Engineer: The surface this nanobody covers runs from a short helix near the target's N-terminus across several strands and their adjoining loops. The target is a DUF2500 domain-containing protein from Bacillota, possibly just one domain of it.

The target sequence is: MRYLYLYSPRLTVDATIVAKRMDITHHHHANPGNAAHHSSSSTCYYVTFQVESGDRMELQVKGNEYGMLVEGDYGKLSFQGTRYLGFERQV

The starting nanobody is: QVQLQESGGGLVQAGGSLRLSCAASAANLSSFLMGWYRQAPGKERAAAAAALGNTILYAADSVKGRFTISRDNAKNTVYLQMNSLKPEDTAVYYCAAIKFGGDNKEYWGQGTQVTVSS

What meets what?

Analyst: The binder's framework residues Y37 and W108 lie against target L4 and Y7 in the helix. In CDR2, L52 covers target V51, D55 and M57, L57 meets V13, and Y58 meets P9 and L11. In CDR3, F100 rests on target M57, L59 and T82, and the following backbone hydrogen-bonds to target E58. Numbering is sequential along each chain, with no antibody scheme. All structures and outcomes here are computed, and none reflects a measured affinity.

Engineer: Each mutant is built on the current lead and compared with it, beginning with this design. How does D103G in CDR3 compare?

Analyst: It probably outperforms the starting design and becomes the current lead. Neither aspartate nor glycine makes a lasting contact with the target, so contacts don't explain the gain. Removing a charge or freeing the loop's backbone may help.

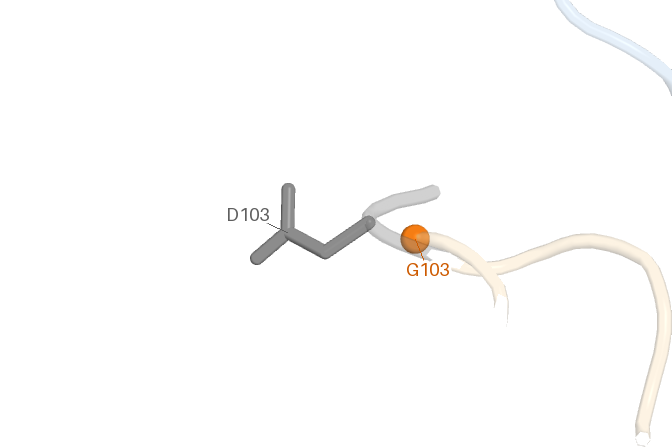
D103G, with no target residue near enough to draw; in close-ups the old side chain is gray, the new one orange and target residues blue. In every panel, a dashed line is a polar contact in that particular model; a bond that most other predictions lack is treated as absent in the text.

Engineer: Should Y58F/G101T/G102R bind worse than the current lead?

Analyst: Yes, it is predicted to be far worse. In CDR2, F58 still meets target P9 and L11, and in CDR3, position 101 still only grazes target E58. R102 keeps the backbone hydrogen bond to E58 and forms a salt bridge with target D23, but lies against the similarly charged R21. Repulsion may contribute, though the three substitutions can't be separated here.

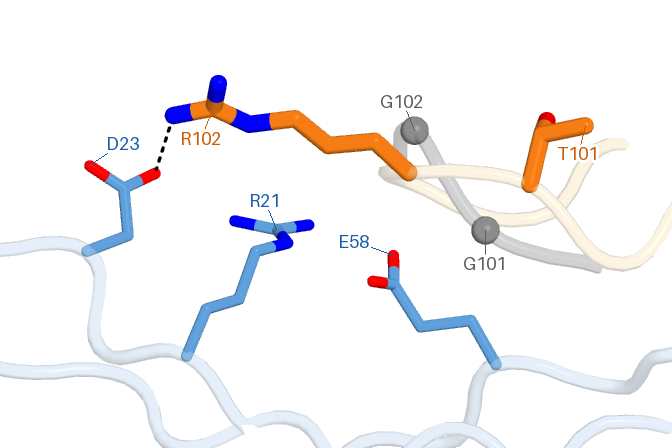
G102R and G101T, with target R21, D23 and E58.

Engineer: Does G102S hurt or help?

Analyst: It hurts predicted binding. Serine keeps the backbone bond to target E58 and adds a hydrogen bond to R21, so the contacts offer no reason for the drop. This version of the loop may prefer glycine's flexibility.

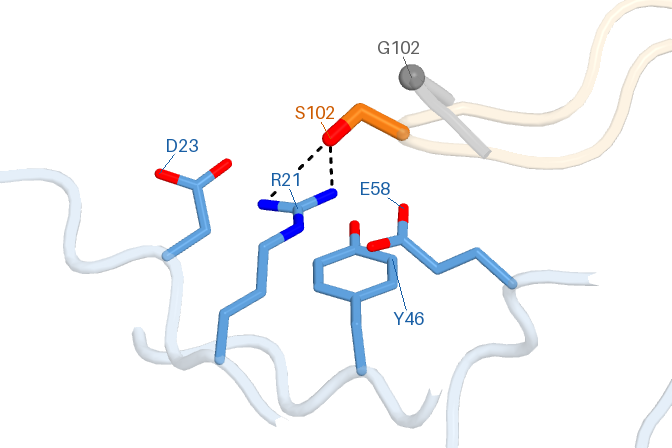
G102S, with target R21, D23, Y46 and E58.

Engineer: Does S31K/I98L/G101Y raise binding?

Analyst: It doesn't; it lowers it in the prediction. In CDR1, K31 loses serine's faint contact with target D55. L98 meets target L4, G81 and T82 just as isoleucine does, and Y101 remains marginal to E58. Binder L33 and F100 even gain contact with target F79, and F100 pairs its backbone with that of E58, leaving the decline without a clear cause.

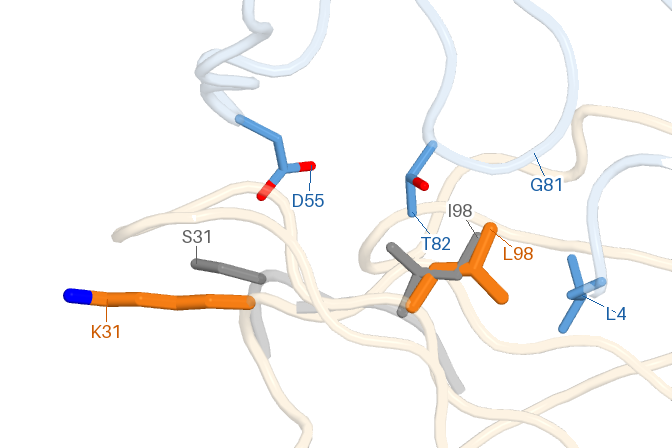
I98L and S31K, with target L4, D55, G81 and T82.

Engineer: Is T55H in CDR2 favourable or unfavourable?

Analyst: Unfavourable, as modelled. In the current lead, threonine only brushes target S53 in a loop, and histidine does the same. The larger ring finds no new partner, but that alone doesn't account for a loss.

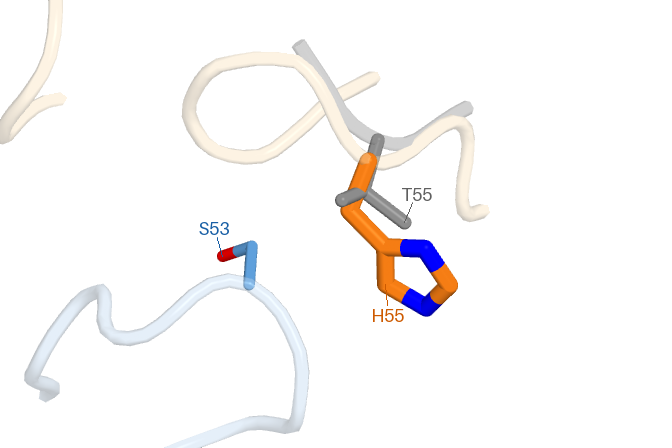
T55H, with target S53.

Engineer: How is binding affected by G102R alone?

Analyst: Negatively, the prediction says. Arginine again keeps the backbone bond to target E58, bridges to D23 and sits against R21, while binder N104 gains a hydrogen bond to the backbone of target T82. In this loop, the salt bridge apparently doesn't repay the nearby positive charge or the lost flexibility. The drop is smaller than with Y58F/G101T/G102R, suggesting that one or both of those other substitutions add a cost.

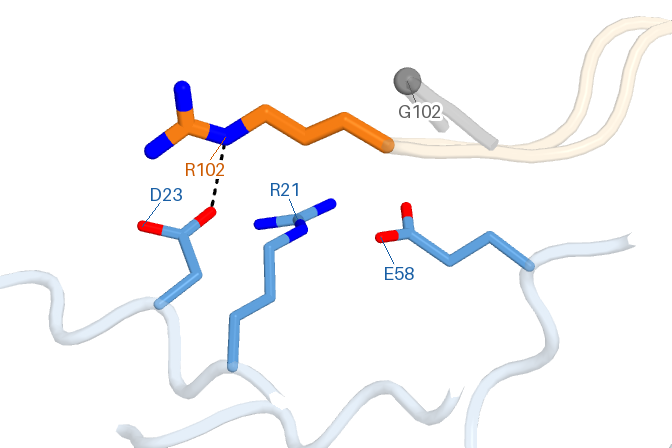
G102R, with target R21, D23 and E58.

Engineer: How does L52W/G53Y/G102Q compare with the current lead?

Analyst: It probably underperforms by a wide margin. In CDR2, leucine at 52 spans target V51, D55 and M57, whereas tryptophan retains only M57, and Y53 stays peripheral to D55. Q102 leans on target R21 but loses the backbone bond to E58. A new salt bridge from binder E44 to target R2 and contact between F100 and target T82 don't compensate. Poorer fit in either loop could be responsible.

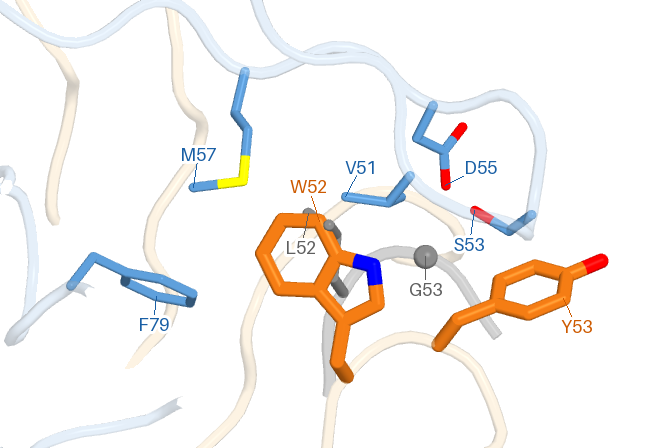
L52W and G53Y, with target V51, S53, D55, M57 and F79.

Engineer: Should L57K bind worse?

Analyst: Yes, much worse is the expectation. This CDR2 leucine lies against target L11 and V13, a hydrophobic strand surface, and lysine holds neither. Binder I56 picks up V13 and V51, while L52 loses D55. I infer that a charged side chain suits this greasy patch poorly and unsettles its neighbours.

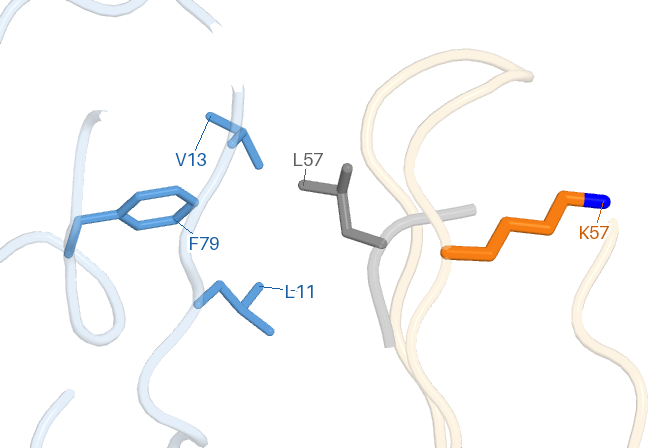
L57K, with target L11, V13 and F79.

Engineer: Does S30T in CDR1 hurt or help?

Analyst: Neither, by the prediction, so the current lead stays. Serine and threonine both just skim target D55, and an extra methyl group at the rim seems to matter little.

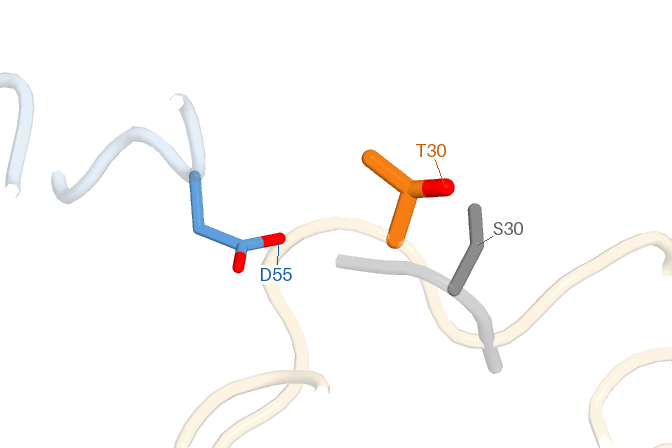
S30T, with target D55.

Engineer: Does F100Y/G101S/N104A raise binding?

Analyst: It does in the prediction, and this mutant becomes the current lead. Y100 keeps the ring contacts with target M57 and L59, gains backbone pairing with E58, and adds a hydrogen bond to the backbone of G81. S101 remains marginal to E58, and A104 meets target T82 as asparagine does. Tyrosine plausibly suits a hydrophobic patch with a backbone partner at its edge, but the gain belongs to all three CDR3 substitutions together.

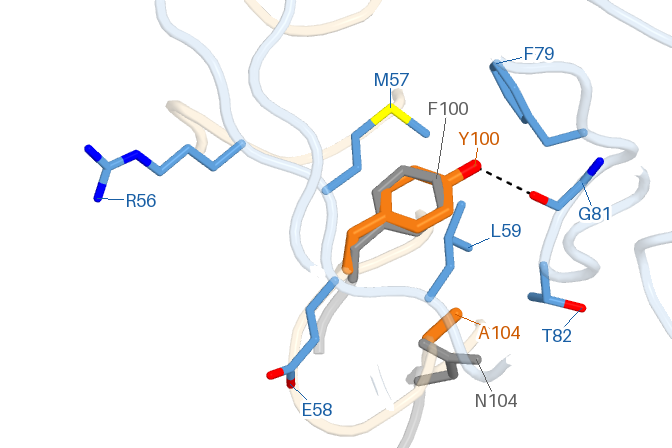
F100Y and N104A, with target M57, E58, L59 and G81 among the residues drawn.

Engineer: Is L29I/K99D/G102S favourable or unfavourable?

Analyst: Favourable, as computed, and all three carry forward into the current lead. Position 29 in CDR1 and position 99 in CDR3 have no lasting target contact before or after. S102 only grazes target R21 and E58, and the backbone bond to E58 passes from 102 to G103. Binder L57 loses target V13. Since G102S alone is unfavourable in the earlier loop, either its effect depends on its neighbours or the other substitutions outweigh it.

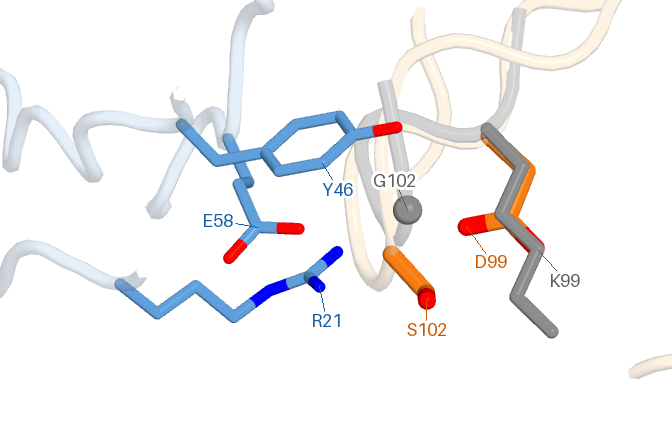
G102S and K99D, with target R21, Y46 and E58.

Engineer: How is binding affected by L57Y/A97S/Y100K?

Analyst: Very negatively in the prediction, which can't place the binder reliably, so I can't describe new contacts. In the current lead, L57 meets target L11, A97 in CDR3 brushes L4, and Y100 engages M57, E58, L59 and G81. Swapping that central ring for a charge is a reasonable suspect, though it isn't isolated.

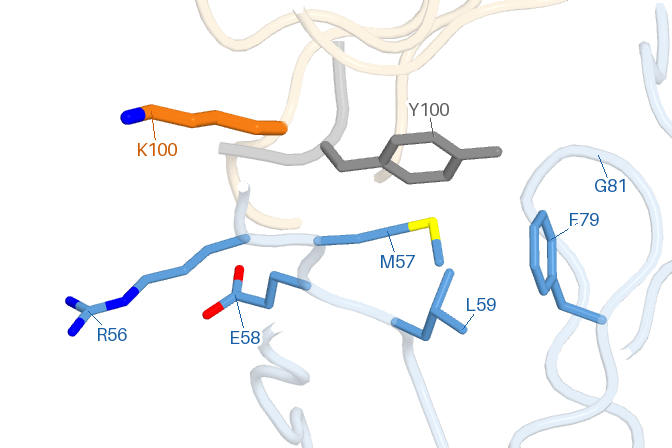
Y100K, with target M57, E58, L59 and G81 among the residues drawn.

Engineer: How does N28D/L33F/S102R compare?

Analyst: It probably matches the current lead, which stays. In CDR1, position 28 remains off the target, and F33 only skims target L11 and F79, whereas leucine sits firmly against F79. R102 merely brushes E58, without the R21 and D23 contacts it makes in the earlier loop, which may be why it seems tolerated here. The current lead's salt bridge between binder E44 and target R2 disappears at no evident net cost.

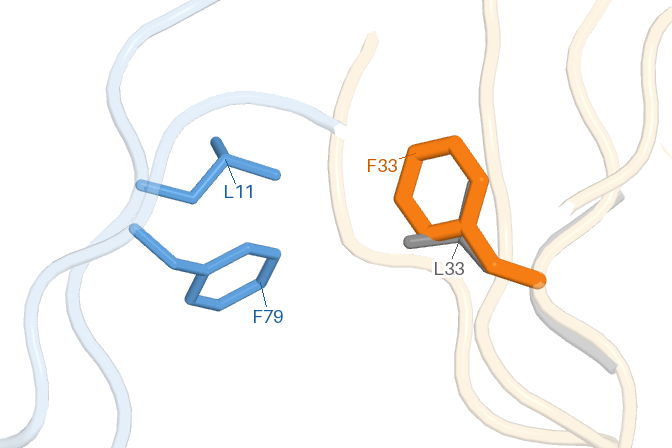
L33F, with target L11 and F79.

Engineer: Should A96F bind worse?

Analyst: Yes, it is expected to be far worse. Alanine, at the base of CDR3, lightly touches target L4, and phenylalanine loses even that. Binder Y37 also loses L4, A47 loses its backbone pairing with target Y7, and the E44 bridge to R2 goes. New contacts from L57 to target V13 and Y100 to F79 don't make up for it. The ring probably disturbs how the framework seats against the helix.

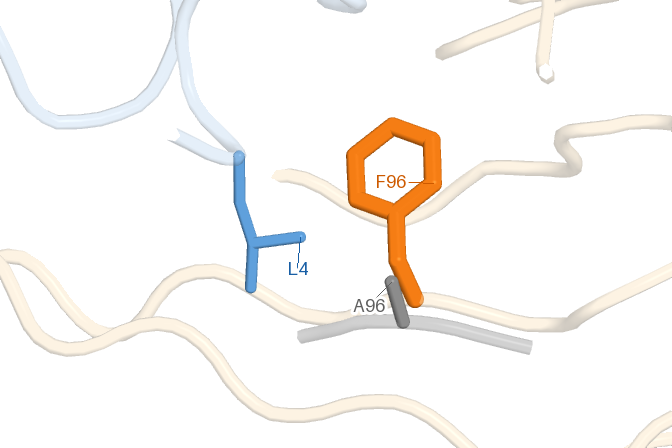
A96F, with target L4.

Engineer: Does Y100V hurt or help?

Analyst: It hurts predicted binding severely, leaving no trustworthy model of the complex. Tyrosine covers target M57 and L59 and hydrogen-bonds to the backbones of E58 and G81. Valine is hydrophobic too, but presumably too short to span that site. As a lone substitution, it shows how much the modelled interface depends on this position.

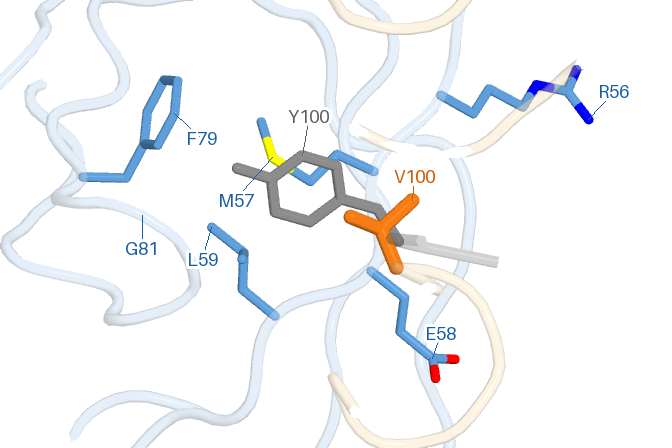
Y100V, with target M57, E58, L59 and G81 among the residues drawn.

Engineer: Does N28T/S31G/S102G raise binding?

Analyst: It doesn't; predicted binding is flat, and the current lead stays. T28 is off the target, and G31 grazes target D55 as serine does. G102 regains its backbone bond to target E58, while the E44 bridge to R2 is lost. Serine at 102 therefore looks dispensable, at least in this combination.

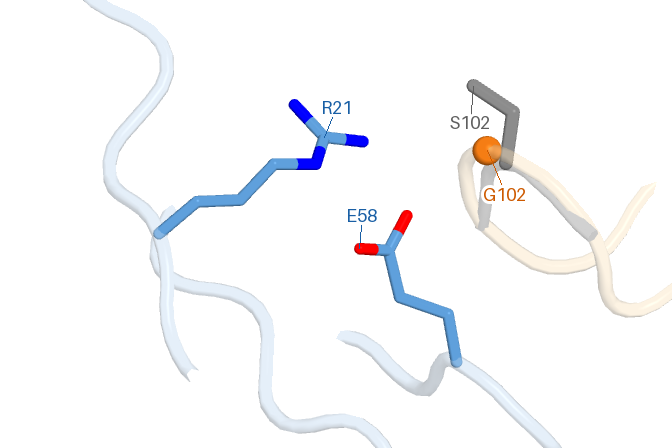
S102G, with target R21 and E58.

Engineer: Is L57I/S102G/A104R favourable or unfavourable?

Analyst: Strongly unfavourable, as modelled. I57 keeps target L11, and G102 falls out of contact. Where alanine meets only target T82, R104 also reaches Y46, E58 and L59, with a salt bridge and a hydrogen bond to E58. Y100 gains packing with target G81 and E106 with T82. However, G103 loses its backbone bond to E58, L52 loses D55, and E44 loses R2. Arginine may displace the loop to make its contacts, but the other substitutions could share the blame.

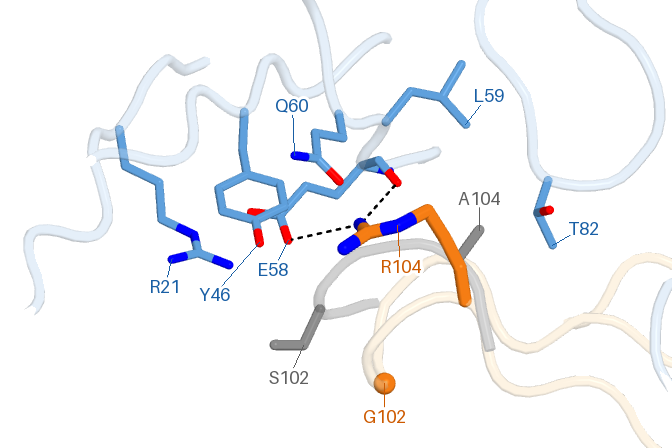
A104R and S102G, with target Y46, E58, L59 and T82 among the residues drawn.

Engineer: How is binding affected by Y100F/S102G/G103E?

Analyst: Negatively, with a large predicted drop. F100 keeps target M57, L59 and the E58 backbone pairing and adds F79, but has no hydroxyl for G81. G102 stays marginal. E103 gives up glycine's backbone bond to E58, packing against and hydrogen-bonding to target Y46 while approaching the negatively charged D23. L57 regains target V13, and E44 loses R2. The missing hydrogen bonds and the repulsion are both plausible costs, neither isolated.

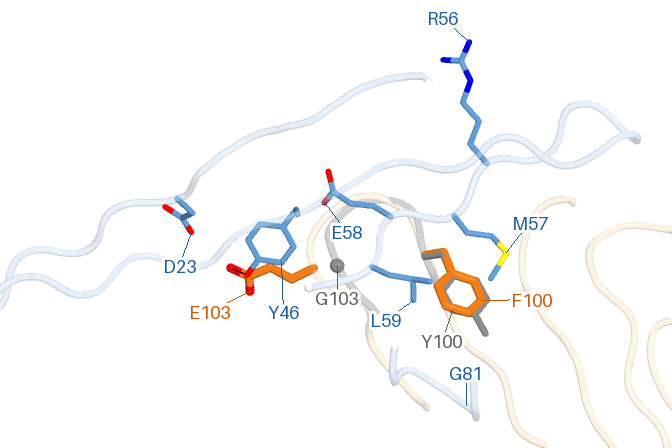
Y100F and G103E, with target D23, Y46, M57, E58, L59 and G81 among the residues drawn.

Engineer: Which design is best overall?

Analyst: The one carrying L29I/K99D/F100Y/G101S/G102S/D103G/N104A. It is predicted to bind far better than the start, with a confidently modelled interface.

Its sequence is: QVQLQESGGGLVQAGGSLRLSCAASAANISSFLMGWYRQAPGKERAAAAAALGNTILYAADSVKGRFTISRDNAKNTVYLQMNSLKPEDTAVYYCAAIDYSSGAKEYWGQGTQVTVSS

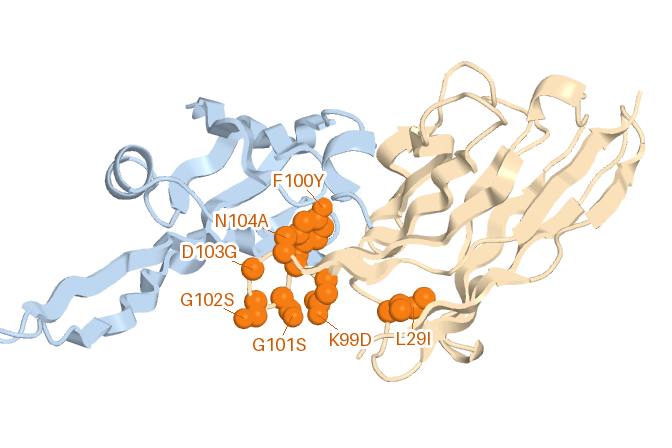
The whole final complex, with the target pale blue, the binder pale orange and the side chains that differ from the start as orange spheres.

Engineer: So what does this target want from a binder?

Analyst: The predictions favour an aromatic residue at binder position 100 over target M57 and L59, with tyrosine also reaching the G81 backbone. They favour a CDR3 whose backbone can hydrogen-bond to target E58, with glycine at 103 and a small residue at 104, while the choice at 102 depends on the surrounding loop. In CDR2, they favour keeping leucine at 52 over target V51 and M57, leucine at 57 against L11, and threonine at 55. Around target L4 and Y7, the best design retains binder Y37, R45, A47, I98, E106 and W108, with a small alanine at 96.

They disfavour bulk at 96, valine at 100 and lysine at 57. Evidence against tryptophan at 52, lysine at 100, glutamate at 103 and arginine at 104 comes only from combined substitutions. Binder positions 28 and 30 appear tolerant. An added salt bridge is a poor guide on this surface, and the predictions generally prefer keeping the hydrophobic contacts and backbone hydrogen bonds intact.